The target is the transcriptional regulator WhiB from Saccharopolyspora.

Target sequence: MRSRVTEFLSSQIERVEPFAEADGWKLLHLVDRRDDRNCADIPVDVFFPAADEFNGRAQRFRLRRQIAEKCKGCPVVDECLAGAVLRGERYGSWGGVAQPDFQELGRLWRRKHAADDEPEVERVGCDATHHGTVSAYANYGCRCPDAREASRSHRAEQRARRKGVA

Starting nanobody, numbered sequentially along the chain: QVQLQESGGGLVQPGGSLRLSCTASESFDDILRMGWYRQISGKERELVARIRIFADKTDYSDSVKGRFTITRDNTKNTVYLQMNSLKRGDTAVYYCNADYATPSSSGEIWGQGTQVTVSS

Folding the sequences together gives this model.
Amino acid sequence: MRSRVTEFLSSQIERVEPFAEADGWKLLHLVDRRDDRNCADIPVDVFFPAADEFNGRAQRFRLRRQIAEKCKGCPVVDECLAGAVLRGERYGSWGGVAQPDFQELGRLWRRKHAADDEPEVERVGCDATHHGTVSAYANYGCRCPDAREASRSHRAEQRARRKGVA
Amino acid sequence: QVQLQESGGGLVQPGGSLRLSCTASESFDDILRMGWYRQISGKERELVARIRIFADKTDYSDSVKGRFTITRDNTKNTVYLQMNSLKRGDTAVYYCNADYATPSSSGEIWGQGTQVTVSS
Repeated sequence: MRSRVTEFLSSQIERVEPFAEADGWKLLHLVDRRDDRNCADIPVDVFFPAADEFNGRAQRFRLRRQIAEKCKGCPVVDECLAGAVLRGERYGSWGGVAQPDFQELGRLWRRKHAADDEPEVERVGCDATHHGTVSAYANYGCRCPDAREASRSHRAEQRARRKGVA
Repeated sequence: QVQLQESGGGLVQPGGSLRLSCTASESFDDILRMGWYRQISGKERELVARIRIFADKTDYSDSVKGRFTITRDNTKNTVYLQMNSLKRGDTAVYYCNADYATPSSSGEIWGQGTQVTVSS
């Protein structure tokens, strides 16, 4: 018997399969250069939720719908998802797939492609390709001034949202 | 600025074949997908075939599936459209199109068009 979650994740695997031989970092570059991305003017914390935004069934359902709607029709939605999976991103929502569904997709992808490949995401600090963002801080260990400020601003925004809700 | 150069159009009999080529003036590094649209006289441009530059994914209109094949050679910055089993209804101006990663105003680049005429 197949669950709706299993069917959803299977369909997301199908979105990534055409990119299986692609360079995840090249895909990141393509996404980053696209100024008409749906998320260009959306606060990054929408895609990097706090734990209380996805730790319950209702919260996960709401977040799943929100992320899918925000990313619908994005010109780089497939490159965003596939790139993140191929790079082994551990945090965030990518290509219309909300955290934590994205993390489960990543686990299923690695299992299906059970080569000895490790996720390319290693915490090696800031480099020329990946620096200065919330994702660079969270996923890559970048600690440059721009990344520290991005992380600080992200956490402050999360605190402000929680206060407004509470 | 990236420019597209098309070639390979012409006159062919029904049932015949043609291969269109489209070469980008610069490396494919910033191009997401390329493909072919066609404009049949008196009609709007329609998608024929499209290929992603950095993925194994193609899209075809229903009217050409099984007869047309799009391929790419990233080392030559070129995409090809192999058109087999051509029909009179395939007569059109064929336009190469590229969708690049950093749009200027629309995110697309168009070739000048090449005429394909299927007639006996």

All structures here are computed, and every statement about binding is a prediction drawn from the score of a modelled interface rather than from a measurement.

The A101D mutant is predicted to bind far worse than the starting design, which serves as the first baseline. In that design, A101 of the binder's CDR3 packs against L30 in a target helix and forms a backbone-to-backbone hydrogen bond with target R34. The mutant cannot be placed on the target with confidence, so its own contacts are unknown. A plausible inference is that a site this close to a leucine suits a small nonpolar group better than a carboxylate, which is costly to remove from water.

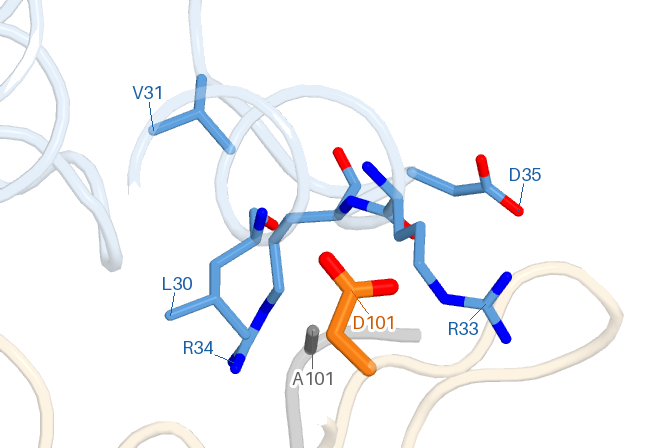
A101D laid onto the earlier design's pose near target L30, R33 and R34, with the old side chain in gray, the new one in orange and target residues in blue. Only one of the repeated predictions is pictured each time, with dashes for its possible hydrogen bonds; the description keeps to bonds found in a majority of the models.

The double mutant D99Y/A101L scores below the baseline. It gives no reliable pose to compare with the original, where binder D99 forms a salt bridge with target R34 and A101 rests on target L30. Tyrosine cannot supply the charge for that bridge, and leucine, although nonpolar, needs more room than alanine. Either substitution could be responsible.

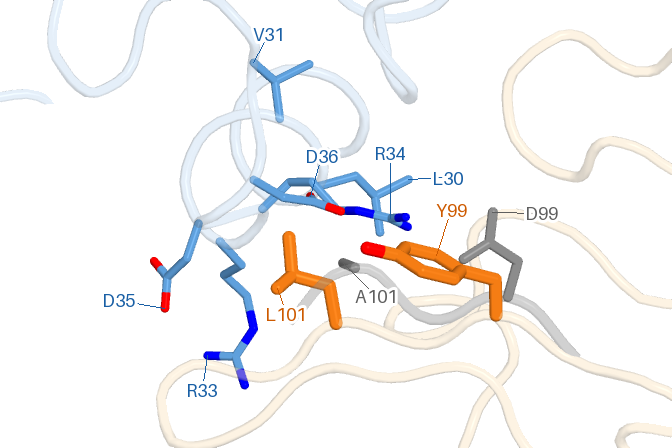
D99Y/A101L laid onto the earlier design's pose, with target L30, R33, R34 and D36.

L32I/A55S is inferior to the baseline by the score. Binder L32, in CDR1, normally sits among target L30, R34, V76 and E79, while A55, in CDR2, packs against the target loop residues P18 and F19. The position of the mutant on the target is uncertain. Isoleucine branches closer to the backbone than leucine and may fit differently, and serine brings a hydroxyl to a nonpolar contact, but the two effects cannot be separated.

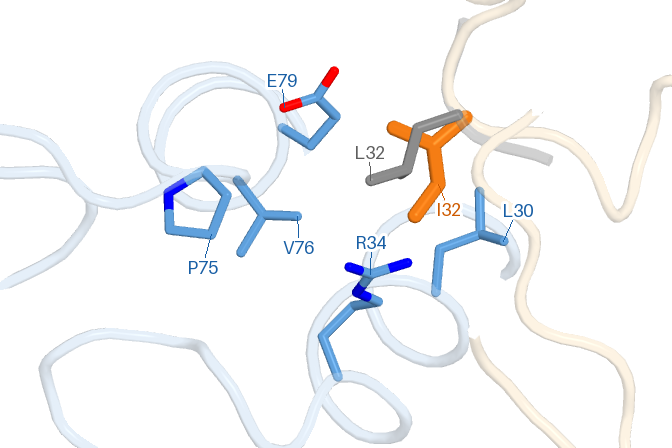
L32I with target L30, R34, P75, V76 and E79.

With D30W, the nanobody is predicted to bind far worse. The aspartate in CDR1 forms a salt bridge with target R33, on a helix that also presents the positively charged K26. Tryptophan removes the complementary charge and adds a large ring system. No dependable model of the complex emerges, so lost charge and added bulk both remain possible causes.

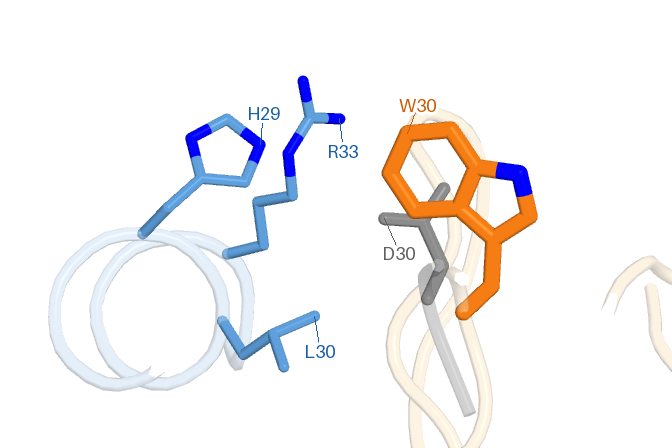
D30W beside target H29, L30 and R33.

The I31F mutant scores far above the baseline. Binder I31 has no consistent contact with the target, and the phenylalanine only grazes target L30, so direct packing hardly accounts for the difference. The larger changes are elsewhere. Binder D30 gains a salt bridge with target K26, and binder A101 now packs against target R33 and hydrogen bonds to it through its own backbone. Meanwhile, the backbone hydrogen bonds from binder Y100 and A101 to target R34 disappear, as does the packing of binder T102 on target R33. The aromatic ring may act indirectly, by altering how CDR1 and CDR3 settle against the helix. I31F is carried forward as the new baseline.

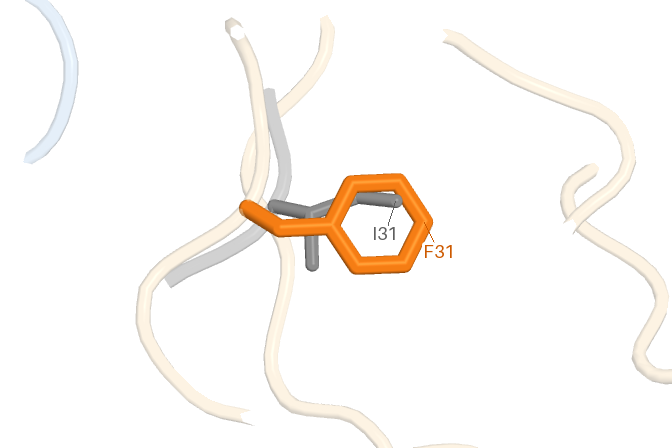
I31F, with no target residue close enough to be drawn.

Y100E is predicted to bind worse than this baseline. The CDR3 tyrosine makes only marginal contact with target R34. Glutamate might be expected to pair with that arginine, but the model shows a hydrogen bond from its backbone and no salt bridge. At the same time, binder D30 loses its bridge to target K26, and binder A101 loses both its packing and its hydrogen bond with target R33. These are the contacts that arrived with I31F, which suggests that the tyrosine helps to maintain that arrangement.

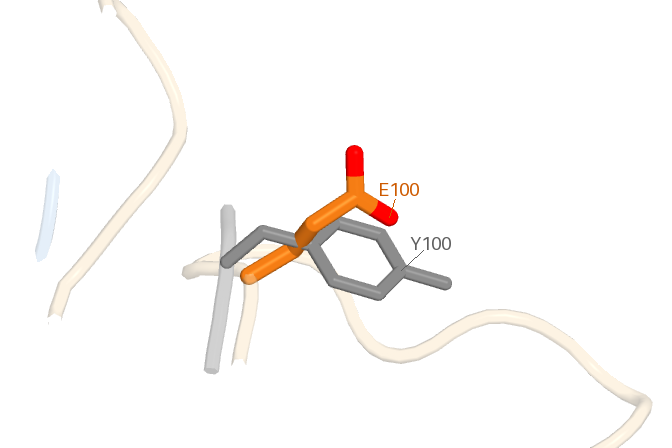
Y100E, with no target residue near enough to appear.

By the score, D30F/L32F is far inferior to the baseline. Binder D30 now bridges both K26 and R33 of the target, and phenylalanine can replace neither interaction. The second ring must fit where binder L32 lies among target L30, R34, V76 and E79. The mutant has no trustworthy pose and neither substitution is isolated, although the result agrees with D30W in disfavoring an aromatic residue in place of the acid.

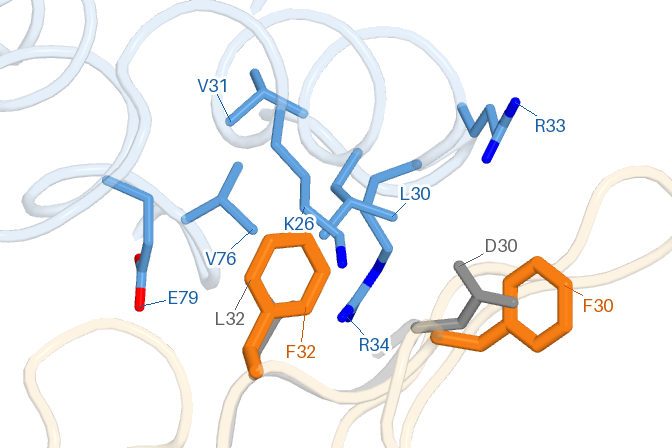
D30F/L32F with target K26, L30, R33, R34, V76 and E79.

A101W scores far below the baseline. The binder's alanine is closely surrounded by target L30, R33 and R34, with its backbone hydrogen bonded to R33, and the tryptophan mutant finds no well-defined placement. Aspartate, leucine (in a double mutant) and tryptophan have now all been unfavorable here. They differ widely in polarity but are all larger than alanine, so limited space is the simplest inference.

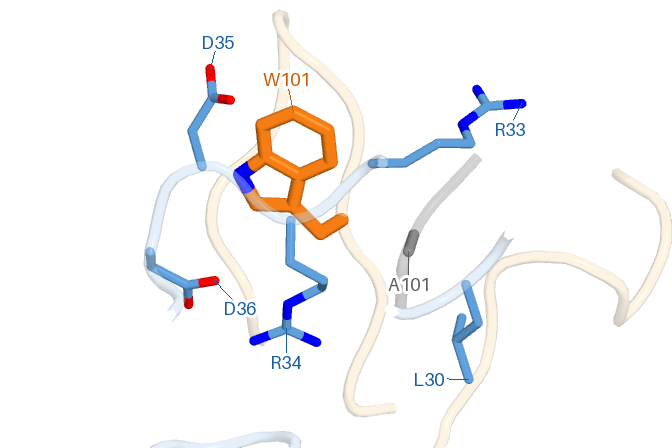
A101W with target L30, R33, R34, D35 and D36.

The F31L mutant is predicted to bind far worse. The binder's phenylalanine has just a glancing contact with target L30, yet with leucine in its place the complex can no longer be modelled confidently. That one contact explains little. Since both isoleucine and leucine fall well short of phenylalanine, hydrophobicity alone seems insufficient, and the size or flat shape of the ring may be what supports the loop.

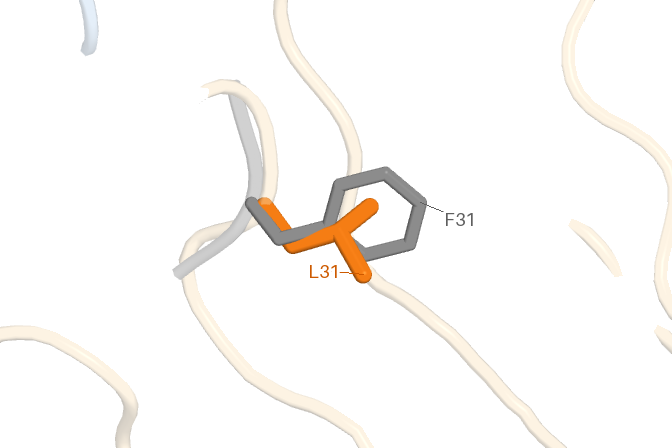
F31L, with no target residue within drawing distance.

P103W is also far inferior by the score. In the baseline, this CDR3 proline packs against target R33, whereas the contacts of the tryptophan cannot be assigned because the pose is unreliable. Proline restricts the backbone as well as providing a compact nonpolar surface, so the substitution may loosen the loop, crowd the arginine, or both.

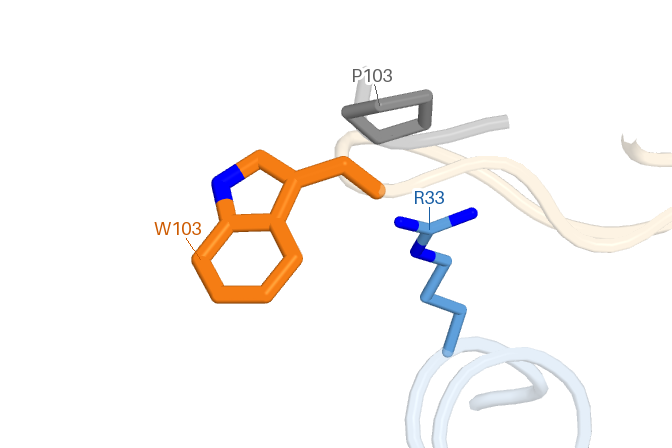
P103W laid onto the earlier design's pose beside target R33.

The F54H/D56T mutant is predicted to bind better than the baseline. In CDR2, histidine packs against target K26, L27 and L30 just as phenylalanine does, keeping a flat ring on the helix while making it more polar. Threonine retains the backbone-to-backbone hydrogen bond that the aspartate makes with target P18 and adds another to the backbone of the same residue, a role suited to its hydroxyl. Binder D29 also gains a salt bridge with target K26. The added polar contacts offer a reasonable explanation, though neither substitution can be credited alone. Both join I31F in the baseline.

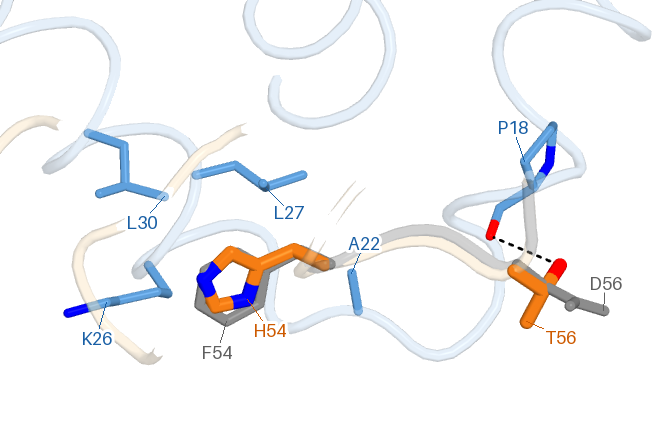
F54H/D56T with target P18, A22, K26, L27 and L30.

K57V/T102E scores far below the updated baseline. Locally, little changes: binder residue 57 packs against target P18 as either lysine or valine, and binder residue 102 only brushes target R33 as either threonine or glutamate, with no salt bridge formed. The one loss is a hydrogen bond from binder S106 to the backbone of target R33. The contacts do not fully explain so large a drop, nor show which substitution causes it.

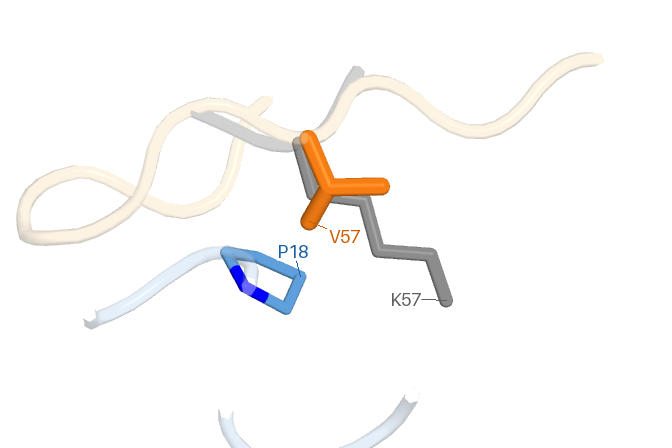
K57V, from the K57V/T102E mutant, beside target P18.

Y100F, which removes only a hydroxyl group, is predicted to bind far worse. Either ring has minimal contact with target R34, but the surrounding interface shifts. Binder S106 loses its hydrogen bond to the backbone of target R33 and its packing on R34, and binder H54 loses contact with target L27. A new hydrogen bond between binder D30 and target H29 apparently does not compensate. Taken with Y100E, this suggests that the whole tyrosine, ring and hydroxyl together, helps to position other residues.

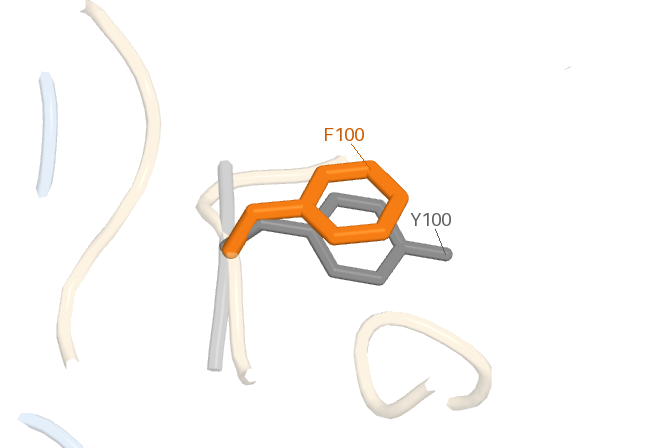
Y100F, with no target residue close enough to be shown.

The R52T mutant is superior to the baseline by the score. This CDR2 arginine packs against target D78 and forms salt bridges with D78 and E79, all of which the threonine gives up to pack against target F19 instead. In addition, binder R33 no longer lies close to the like charge of target R34, and it keeps its own bridge to target E79. Exposed salt bridges often contribute little once the costs of displacing water and immobilizing a long side chain are paid. Compact packing and reduced repulsion may therefore outweigh them here. R52T is added to the baseline.

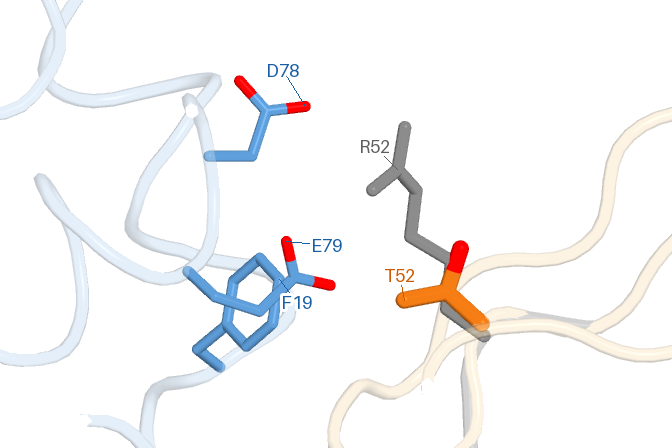
R52T with target F19, D78 and E79.

L32Y/R33W scores far below that baseline. Binder L32 occupies the site between target L30, R34, V76 and E79, and binder R33 hydrogen bonds to the backbone of target P75 while pairing with E79. Two bulky aromatics would probably crowd this region, and tryptophan cannot form the salt bridge. With no credible pose for the mutant, these remain inferences about the pair.

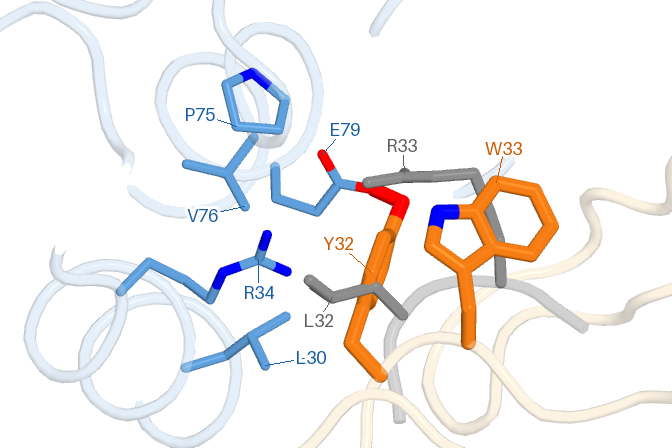
L32Y/R33W with target L30, R34, P75, V76 and E79.

The best design overall carries I31F/R52T/F54H/D56T. It is predicted to bind far better than the starting nanobody, and its interface is modelled with confidence.

Final sequence: QVQLQESGGGLVQPGGSLRLSCTASESFDDFLRMGWYRQISGKERELVARITIHATKTDYSDSVKGRFTITRDNTKNTVYLQMNSLKRGDTAVYYCNADYATPSSSGEIWGQGTQVTVSS

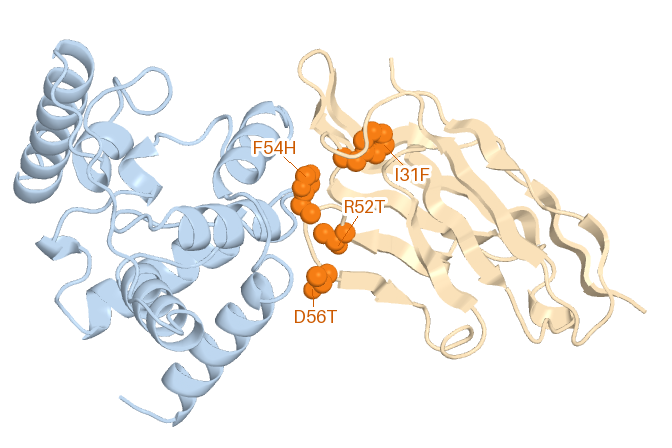
The whole final complex, with the target in pale blue, the binder in pale orange and the side chains that differ from the start as orange spheres.

The predictions favor a binder that combines complementary charge with close packing around the target helix bearing K26, L30 and R33. Acidic residues at binder positions 29, 30 and 99 meet target K26, R33 and R34, while an arginine at binder position 33 reaches target P75 and E79. Leucine at position 32 and a histidine ring at 54 both cover target L30. In CDR3, the compact A101 and P103 and the small, polar S106 fit against the target's R33 and R34. In CDR2, the loop containing target P18 and F19 is best met by short side chains: threonine at 52 and alanine at 55 for packing, and threonine at 56 for hydrogen bonding, although the evidence for positions 32 and 54 to 56 comes only from paired substitutions. Phenylalanine at binder position 31 and tyrosine at 100 are favored despite scarcely touching the target, probably because they support the loops. The changes to avoid are enlarging binder position 101, placing large aromatics at 30, 103 or the 32 and 33 pair, and treating similar side chains as interchangeable at 31 or 100.